Side-chain changes in a nanobody against a bacterial short subunit dehydrogenase

The target was a bacterial short subunit dehydrogenase, possibly a single domain of it: MNRLNEKVALVMGAGRGIGRATAKLFASEGAKVAVLSRTQTQIDAVVSEIAAAGGTAIGIRCDISEAEQILSAVDKVVTTWGAIDILVNNALDSSVVFSTVGLLPVSMTPC

The starting nanobody, numbered sequentially along its chain, was: QVQLQESGGGLVQPGGSLRLSCAASGTTSPLDNMGWYRQAPGKERELVASILRGVIILYAESVEGRFTISRDNVKNTLYLQMNSLKPEDTAMYYCRDFDTKSWGQGTQVTVSS

This is the structural model for those sequences.
Amino acid sequence: MNRLNEKVALVMGAGRGIGRATAKLFASEGAKVAVLSRTQTQIDAVVSEIAAAGGTAIGIRCDISEAEQILSAVDKVVTTWGAIDILVNNALDSSVVFSTVGLLPVSMTPC
Amino acid sequence: QVQLQESGGGLVQPGGSLRLSCAASGTTSPLDNMGWYRQAPGKERELVASILRGVIILYAESVEGRFTISRDNVKNTLYLQMNSLKPEDTAMYYCRDFDTKSWGQGTQVTVSS
């Protein structure tokens, strides 16, 4: 079922565990998924898995404790796909807390 | 070139509140990519709160639920409302514009009984 068709999702902590499973599930539901993690080899693996299943993903190395890296990642996703509809904060051991957490719809349209 | 000027710091008792302001000049930008940092003596400067692309709000875990970042694009001013202040919040507080990579000069916050 394509419950997220044409939605753009940014998934933090998506290189392993629950974040990886979330990224793969979102892509299987038709979302375009940005896979964020600190570890490039984990990112590459998740992106390859999504592509092999016929989904759409890009990988972005990002330390979410660094606000400027998050800004850079958001800018790249918006440049690539025009918006971010969903933001998932699944970063273990993070020293930074987002005001919006979970699978809430968040639309970010470039002006 | 943006110039940033912080104000509103001071001495406050534990449990008290302060509101910091960061006035931005030299730009017509709507303050979409801004942050507050702090630096205690002998420690590295650390992120306290930020607004990214005008809609993504981040807080350090140590201040979540107590601090609120906001902005007024008419006054070109970024705010940090600090409630339930603790001695460990004692630091020099700086605002930062992520687009220009500019820093303010800072405003001191001291929480002491």

All structures and effects on binding described here were computed, and none was measured in an experiment.

The first variant, Arg53Asn/Arg96Thr, ranked far worse than the starting design, which served as the baseline. In that design, binder Arg53 in CDR2 lay against target Leu71, Val74, Val78 and Met108 and formed a salt bridge with Asp75, while binder Arg96 in CDR3 paired with target Glu68. The variant could not be placed reliably. Removing both positive partners of these acidic helix residues probably hurt, although the two effects could not be separated.

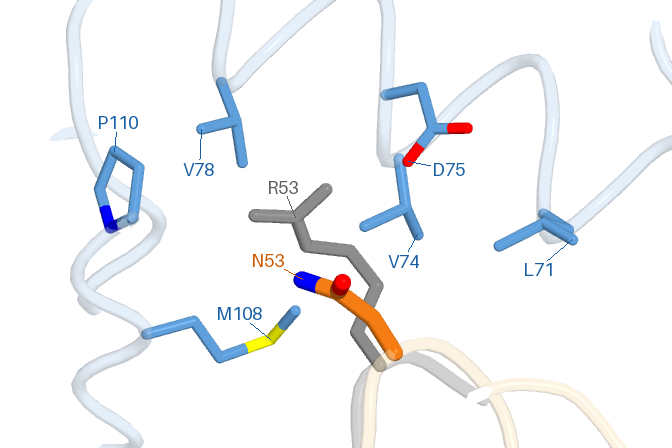
Arg53Asn is overlaid on the baseline pose, with the old side chain gray, the new one orange and target residues, including Leu71, Val74 and Asp75, blue. Throughout, dashed lines are the polar contacts of just the one model drawn; the text follows the consensus of the predictions, so the two can differ.

Predicted binding was weaker with Ile56Phe/Leu58Ser. Both original CDR2 residues had made nonpolar contacts, Ile56 with target Val74, Leu87 and Phe98, and Leu58 with target Ala67, Ile70 and Phe98. The new arrangement was uncertain. A bulky ring may have fitted poorly at one position, or a small polar serine may have left a gap at the other.

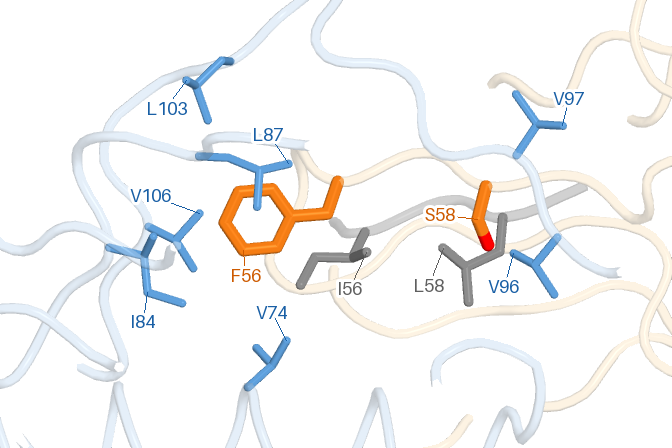
Ile56Phe/Leu58Ser is shown with target residues including Val74, Leu87 and Val96.

Arg53Trp was disfavored by the calculation and yielded no dependable pose. Tryptophan offers ample nonpolar surface for target Leu71 and Val74, but it cannot replace the salt bridge to Asp75. Arginine's flexible hydrocarbon stem and charged tip seemed better matched to this mixed surface.

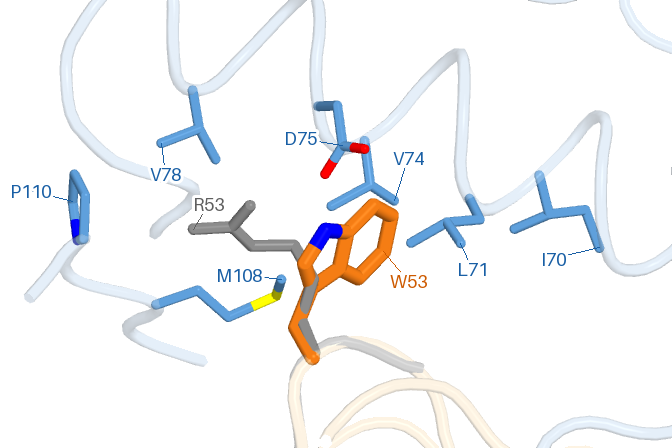
Arg53Trp is overlaid on the baseline pose beside target Leu71, Val74, Asp75 and Val78.

The Ile56Gln variant was predicted to bind much more weakly. Its contacts could not be established, but the change put a polar amide where isoleucine had met target Val74, Leu87 and Phe98. Burying an amide is costly when the surrounding side chains offer no hydrogen bonds to replace those with water, which may explain the loss.

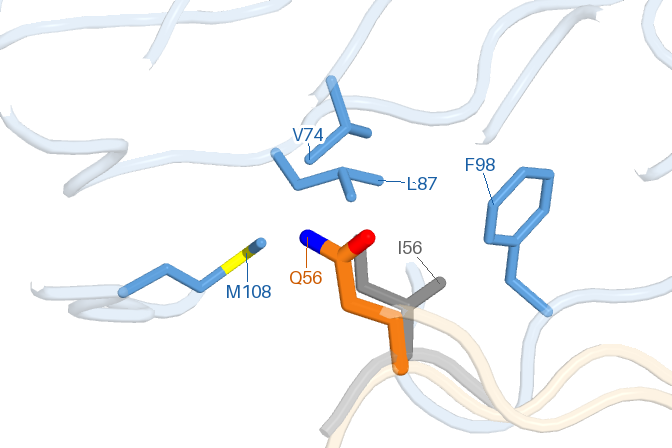
Ile56Gln is overlaid on the baseline pose among target Val74, Leu87 and Phe98.

Ser50Thr/Phe98Lys greatly reduced predicted binding. Binder Ser50 had only grazed target Ala67, whereas the binder's own Phe98, in CDR3, had rested on target Ala67 and Glu68. Loss of the ring was a plausible cause, but with two changes and no trustworthy pose, this variant could not settle the matter.

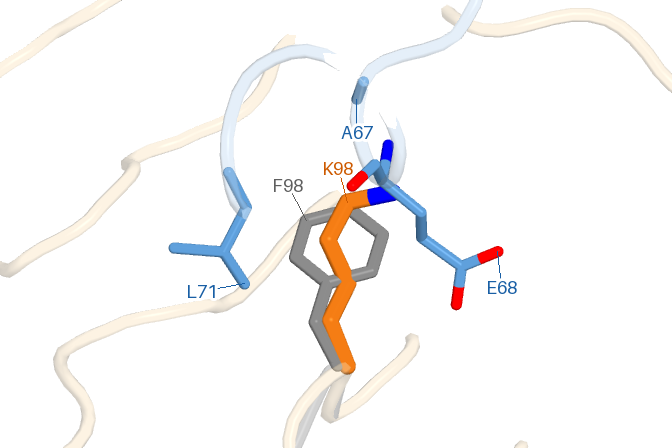
Binder Phe98Lys is overlaid on the baseline pose near target Ala67, Glu68 and Leu71.

In CDR1, Asn33Trp ranked worse than the baseline. The asparagine had touched target Leu71, and the tryptophan's placement remained unclear. A larger nonpolar group can look attractive beside a leucine, but there may have been too little room against the helix.

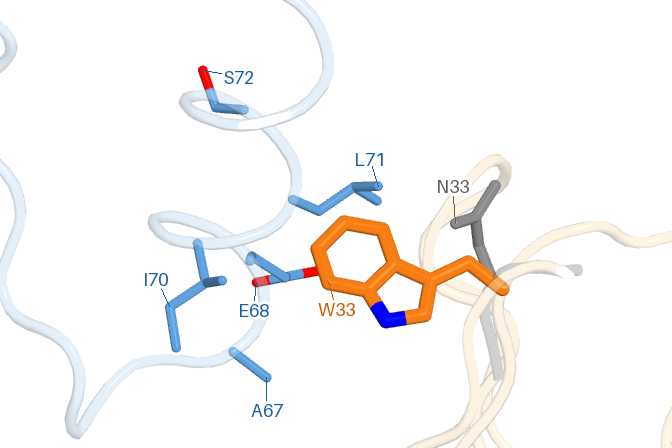
Asn33Trp is overlaid on the baseline pose beside target Glu68, Leu71 and Ser72.

The calculation also disfavored Val55Thr/Leu58Thr, leaving its binding geometry unresolved. Binder Val55 had made no consistent target contact, so suspicion fell more on position 58. Threonine is shorter and more polar than leucine and would probably cover target Ala67, Ile70 and Phe98 less well, though neither change was tried alone.

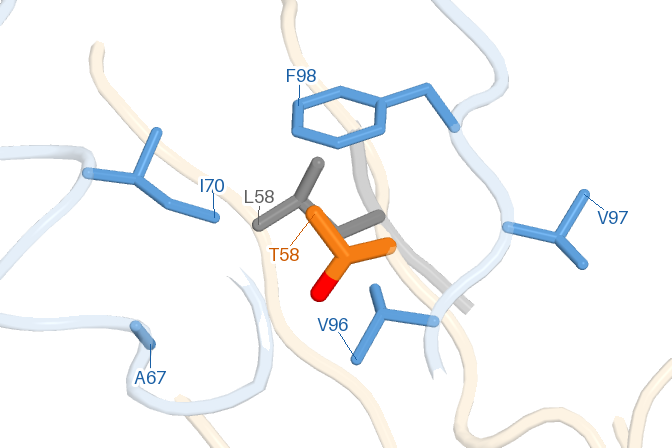
Leu58Thr is shown with target Ala67, Ile70, Val96, Val97 and Phe98.

With Ser50Arg, predicted binding was far weaker. The small CDR2 serine had made only marginal contact with target Ala67, and no reliable complex emerged with arginine. Although target Glu68 was nearby, the long charged side chain may have crowded the interface. A residue with little contact does not necessarily have free space around it.

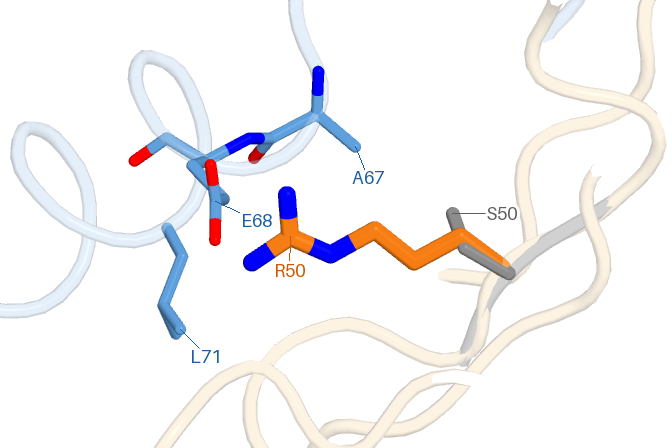
Ser50Arg is overlaid on the baseline pose near target Ala67, Glu68 and Leu71.

Leu58Arg ranked far worse and could not be positioned with confidence. It introduced a charge where leucine had met the nonpolar side chains of target Ala67, Ile70 and Phe98. Together with the variants carrying serine or threonine here, it suggested that binder position 58 needed a hydrophobic residue.

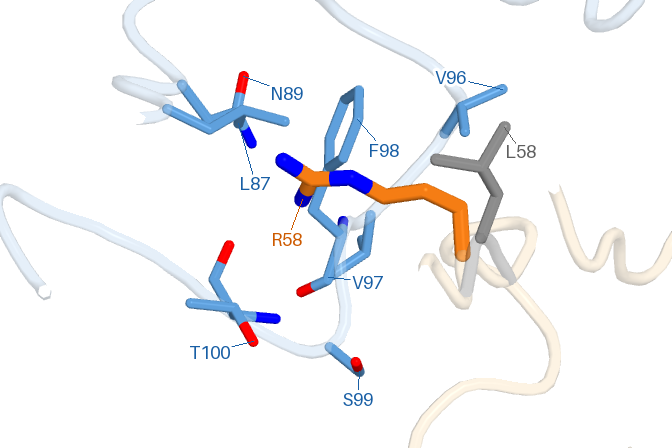
Leu58Arg is overlaid on the baseline pose with target Leu87, Asn89, Val96 and Phe98.

Lys101Met, in CDR3, was strongly disfavored by the calculation. The lysine had only brushed target Glu68, and the variant had no well-defined pose, so direct contacts did not explain so large an effect. Longer-range attraction to the glutamate, or an influence on loop shape, may have been lost.

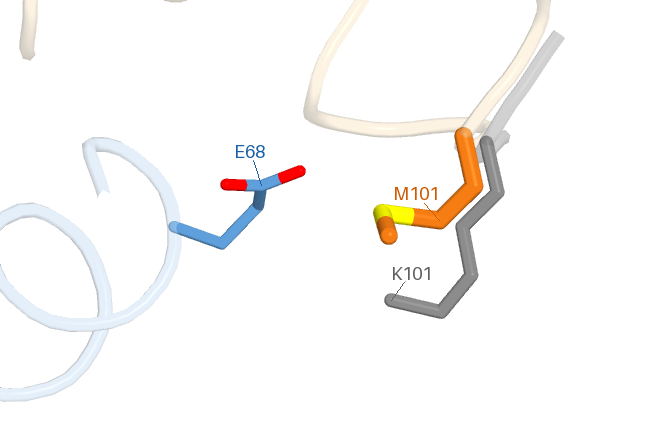
Lys101Met is shown with target Glu68.

Predicted binding was sharply reduced by Leu52Asp. This CDR2 leucine had sat against Ile70 and Leu71 on the target helix. No convincing pose was found for the variant, probably because aspartate both removed that hydrophobic contact and brought a charge to a surface unable to compensate for it.

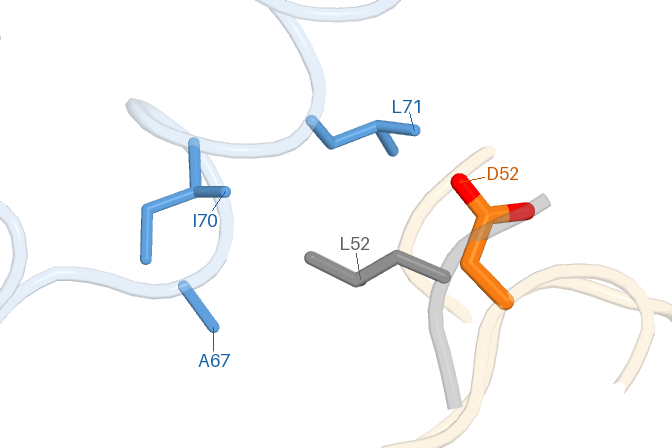
Leu52Asp is overlaid on the baseline pose beside target Ala67, Ile70 and Leu71.

On its own, binder Phe98Lys ranked far worse, again without a settled pose. Ser50Thr was therefore not needed for a loss as large as the earlier pair's. Lysine might have been expected to pair with target Glu68, but the broad ring lying across Ala67 and Glu68 appeared to be worth more than an added charge.

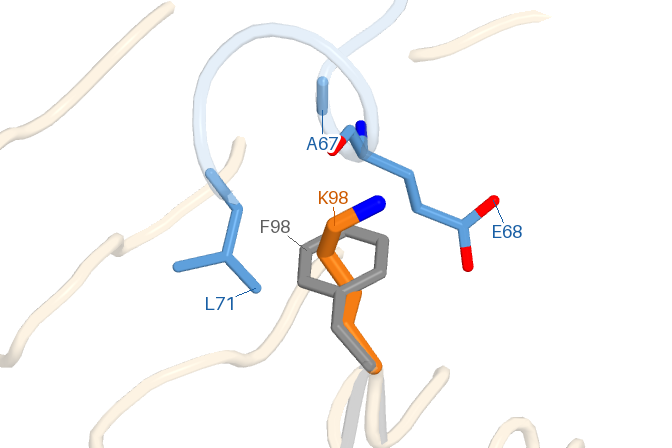
Binder Phe98Lys is superimposed on the baseline pose with target Ala67, Glu68 and Leu71.

Leu58Met was predicted to bind more tightly and became the new baseline. Methionine kept leucine's contacts with target Ala67, Ile70 and Phe98 and also reached Val96. Its longer, unbranched and still nonpolar side chain apparently spanned the space between the target's helix and strand more fully. Binder Ile57 lost its packing against target Ser99, but the balance remained favorable.

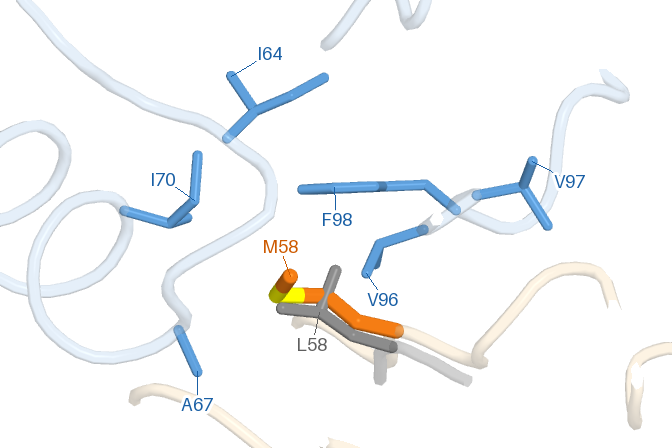
Leu58Met is shown among target Ala67, Ile70, Val96 and Phe98.

Against this baseline, Arg53Tyr/Phe98Tyr left predicted binding essentially unchanged and was not kept. Binder Tyr53 stayed against target Leu71 and Val74, traded Val78 for Val106, and made a hydrogen bond to Asp75 in place of the salt bridge. Binder Tyr98 retained the contacts with target Ala67 and Glu68, and binder Val55 gained one with target Val101. Such a result could reflect either two neutral changes or opposing effects.

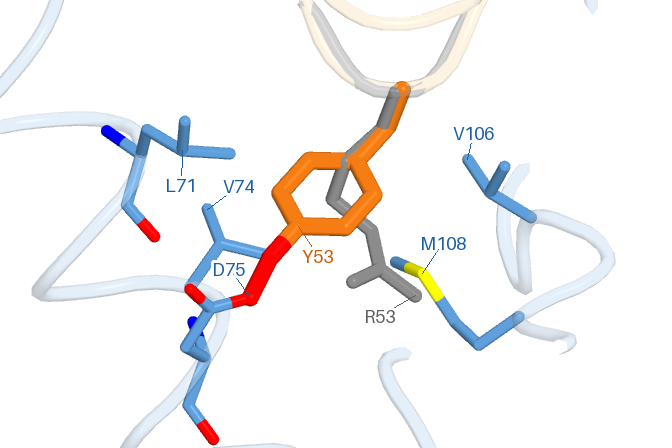
Arg53Tyr is shown near target Leu71, Val74, Asp75 and Val106, with the baseline binder overlaid on the variant's pose.

Arg53Tyr alone ranked worse than the baseline. The tyrosine lay against target Leu71, Val74 and Asp75 and hydrogen-bonded to the aspartate, but the salt bridge and the Val78 contact were gone. Binder Ile56 also lost touch with target Val74. A neutral hydrogen bond seemed an incomplete substitute for the charge pair, which suggested that Phe98Tyr had offset a loss in the preceding variant.

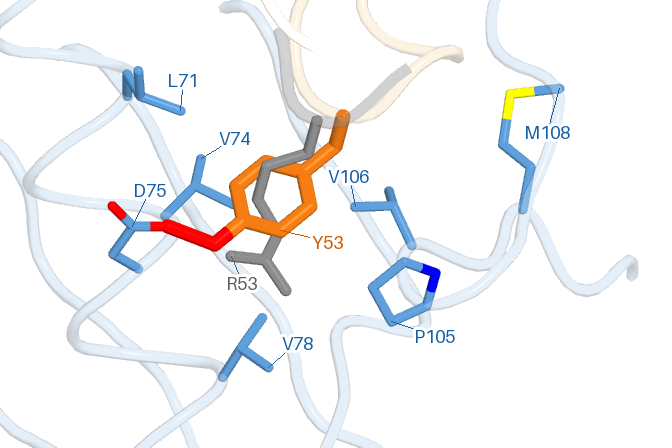
Arg53Tyr is shown beside target Leu71, Val74, Asp75 and Val78.

Predicted binding was much weaker for Arg53Tyr/Met58Leu, whose contacts could not be reliably assigned. This variant gave up both the arginine that paired with target Asp75 and the methionine that reached target Val96. It fell further than Arg53Tyr alone, supporting the value of binder Met58.

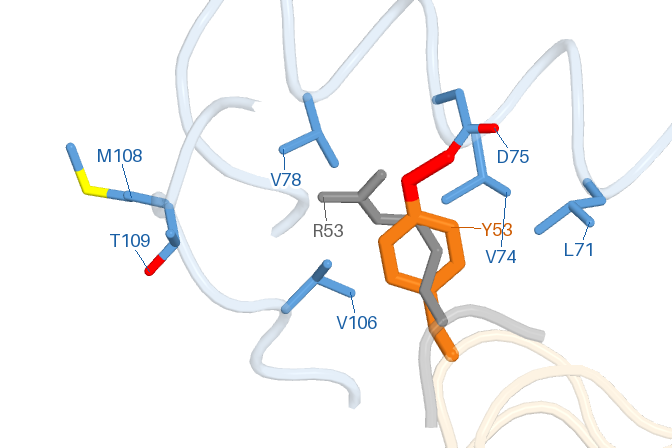
Arg53Tyr is shown with target residues including Leu71, Asp75, Val106 and Met108.

Binder Phe98Tyr by itself was favored by the calculation and joined Leu58Met in the baseline. The ring rested on target Ala67 and Glu68 as before, so no new contact accounted for the gain. Tyrosine's hydroxyl may have suited the polar surroundings of the glutamate while preserving the aromatic surface that lysine lacked.

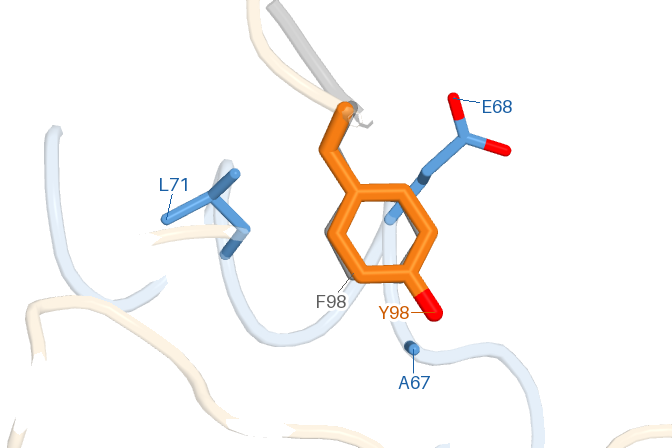
Binder Phe98Tyr is shown beside target Ala67, Glu68 and Leu71.

Thr28Ile ranked about the same as the baseline and was not carried forward. Neither side chain made a persistent target contact from this CDR1 position, so the added hydrophobic surface presumably had nothing to engage.

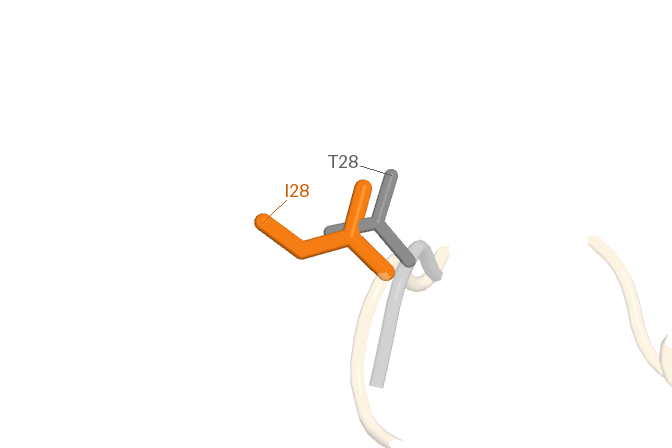
Thr28Ile is shown with no target residue close enough to be drawn.

Val55Trp/Tyr59Leu improved predicted binding, and both changes entered the baseline. Binder Val55 had only skimmed target Ser99 and Val106, whereas Trp55 settled against Ile84 and Thr100 and formed a backbone hydrogen bond with Val101. Binder Leu59 kept the backbone hydrogen bond that tyrosine had made with target Val97. The new contacts offered a plausible explanation, but neither change was tried alone, so the gain belonged to the pair.

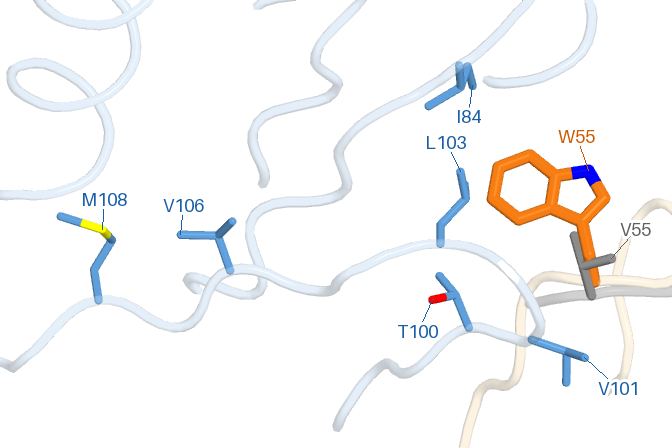
Val55Trp is shown with target residues including Ile84, Thr100 and Val101.

The best design overall carried Val55Trp/Leu58Met/Tyr59Leu/Phe98Tyr, ranked far better than the start and had a confidently predicted interface. Its sequence was: QVQLQESGGGLVQPGGSLRLSCAASGTTSPLDNMGWYRQAPGKERELVASILRGWIIMLAESVEGRFTISRDNVKNTLYLQMNSLKPEDTAMYYCRDYDTKSWGQGTQVTVSS

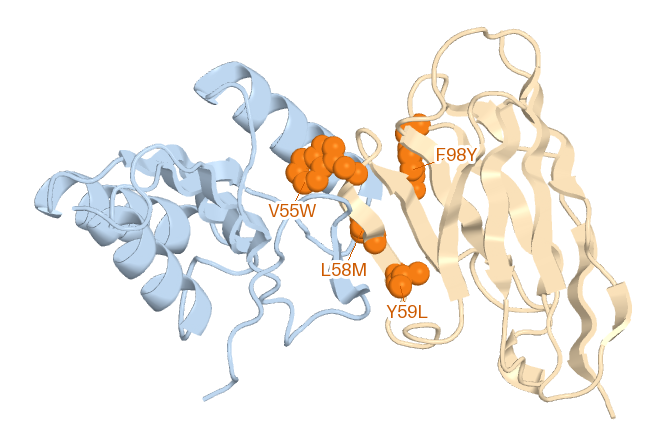
The whole final complex is shown with the target pale blue, the binder pale orange and the side chains that differ from the start as orange spheres.

Taken together, the predictions favored a binder whose CDR2 covered the nonpolar surface of the target's helix and neighboring strands. Binder Leu52 and Ile56 supplied aliphatic packing, and flexible Met58 served better than leucine. Trp55, favored together with Leu59, extended the interface to target Ile84 and Thr100. Alongside this packing, the backbones of binder residues 55, 57, 59 and 61 hydrogen-bonded to those of target Val101, Ser99, Val97 and Ser95, respectively.

Around that core, the predictions favored keeping binder Arg53 opposite target Asp75 and an aromatic ring, preferably tyrosine, at binder position 98. They also supported retaining binder Lys101 and Arg96 near target Glu68, although Arg96 was never changed alone. They argued against polar or charged side chains at binder positions 52, 56 and 58, bulky replacements for Asn33 or Ser50, lysine at position 98, and removal of the positive charges facing the target helix.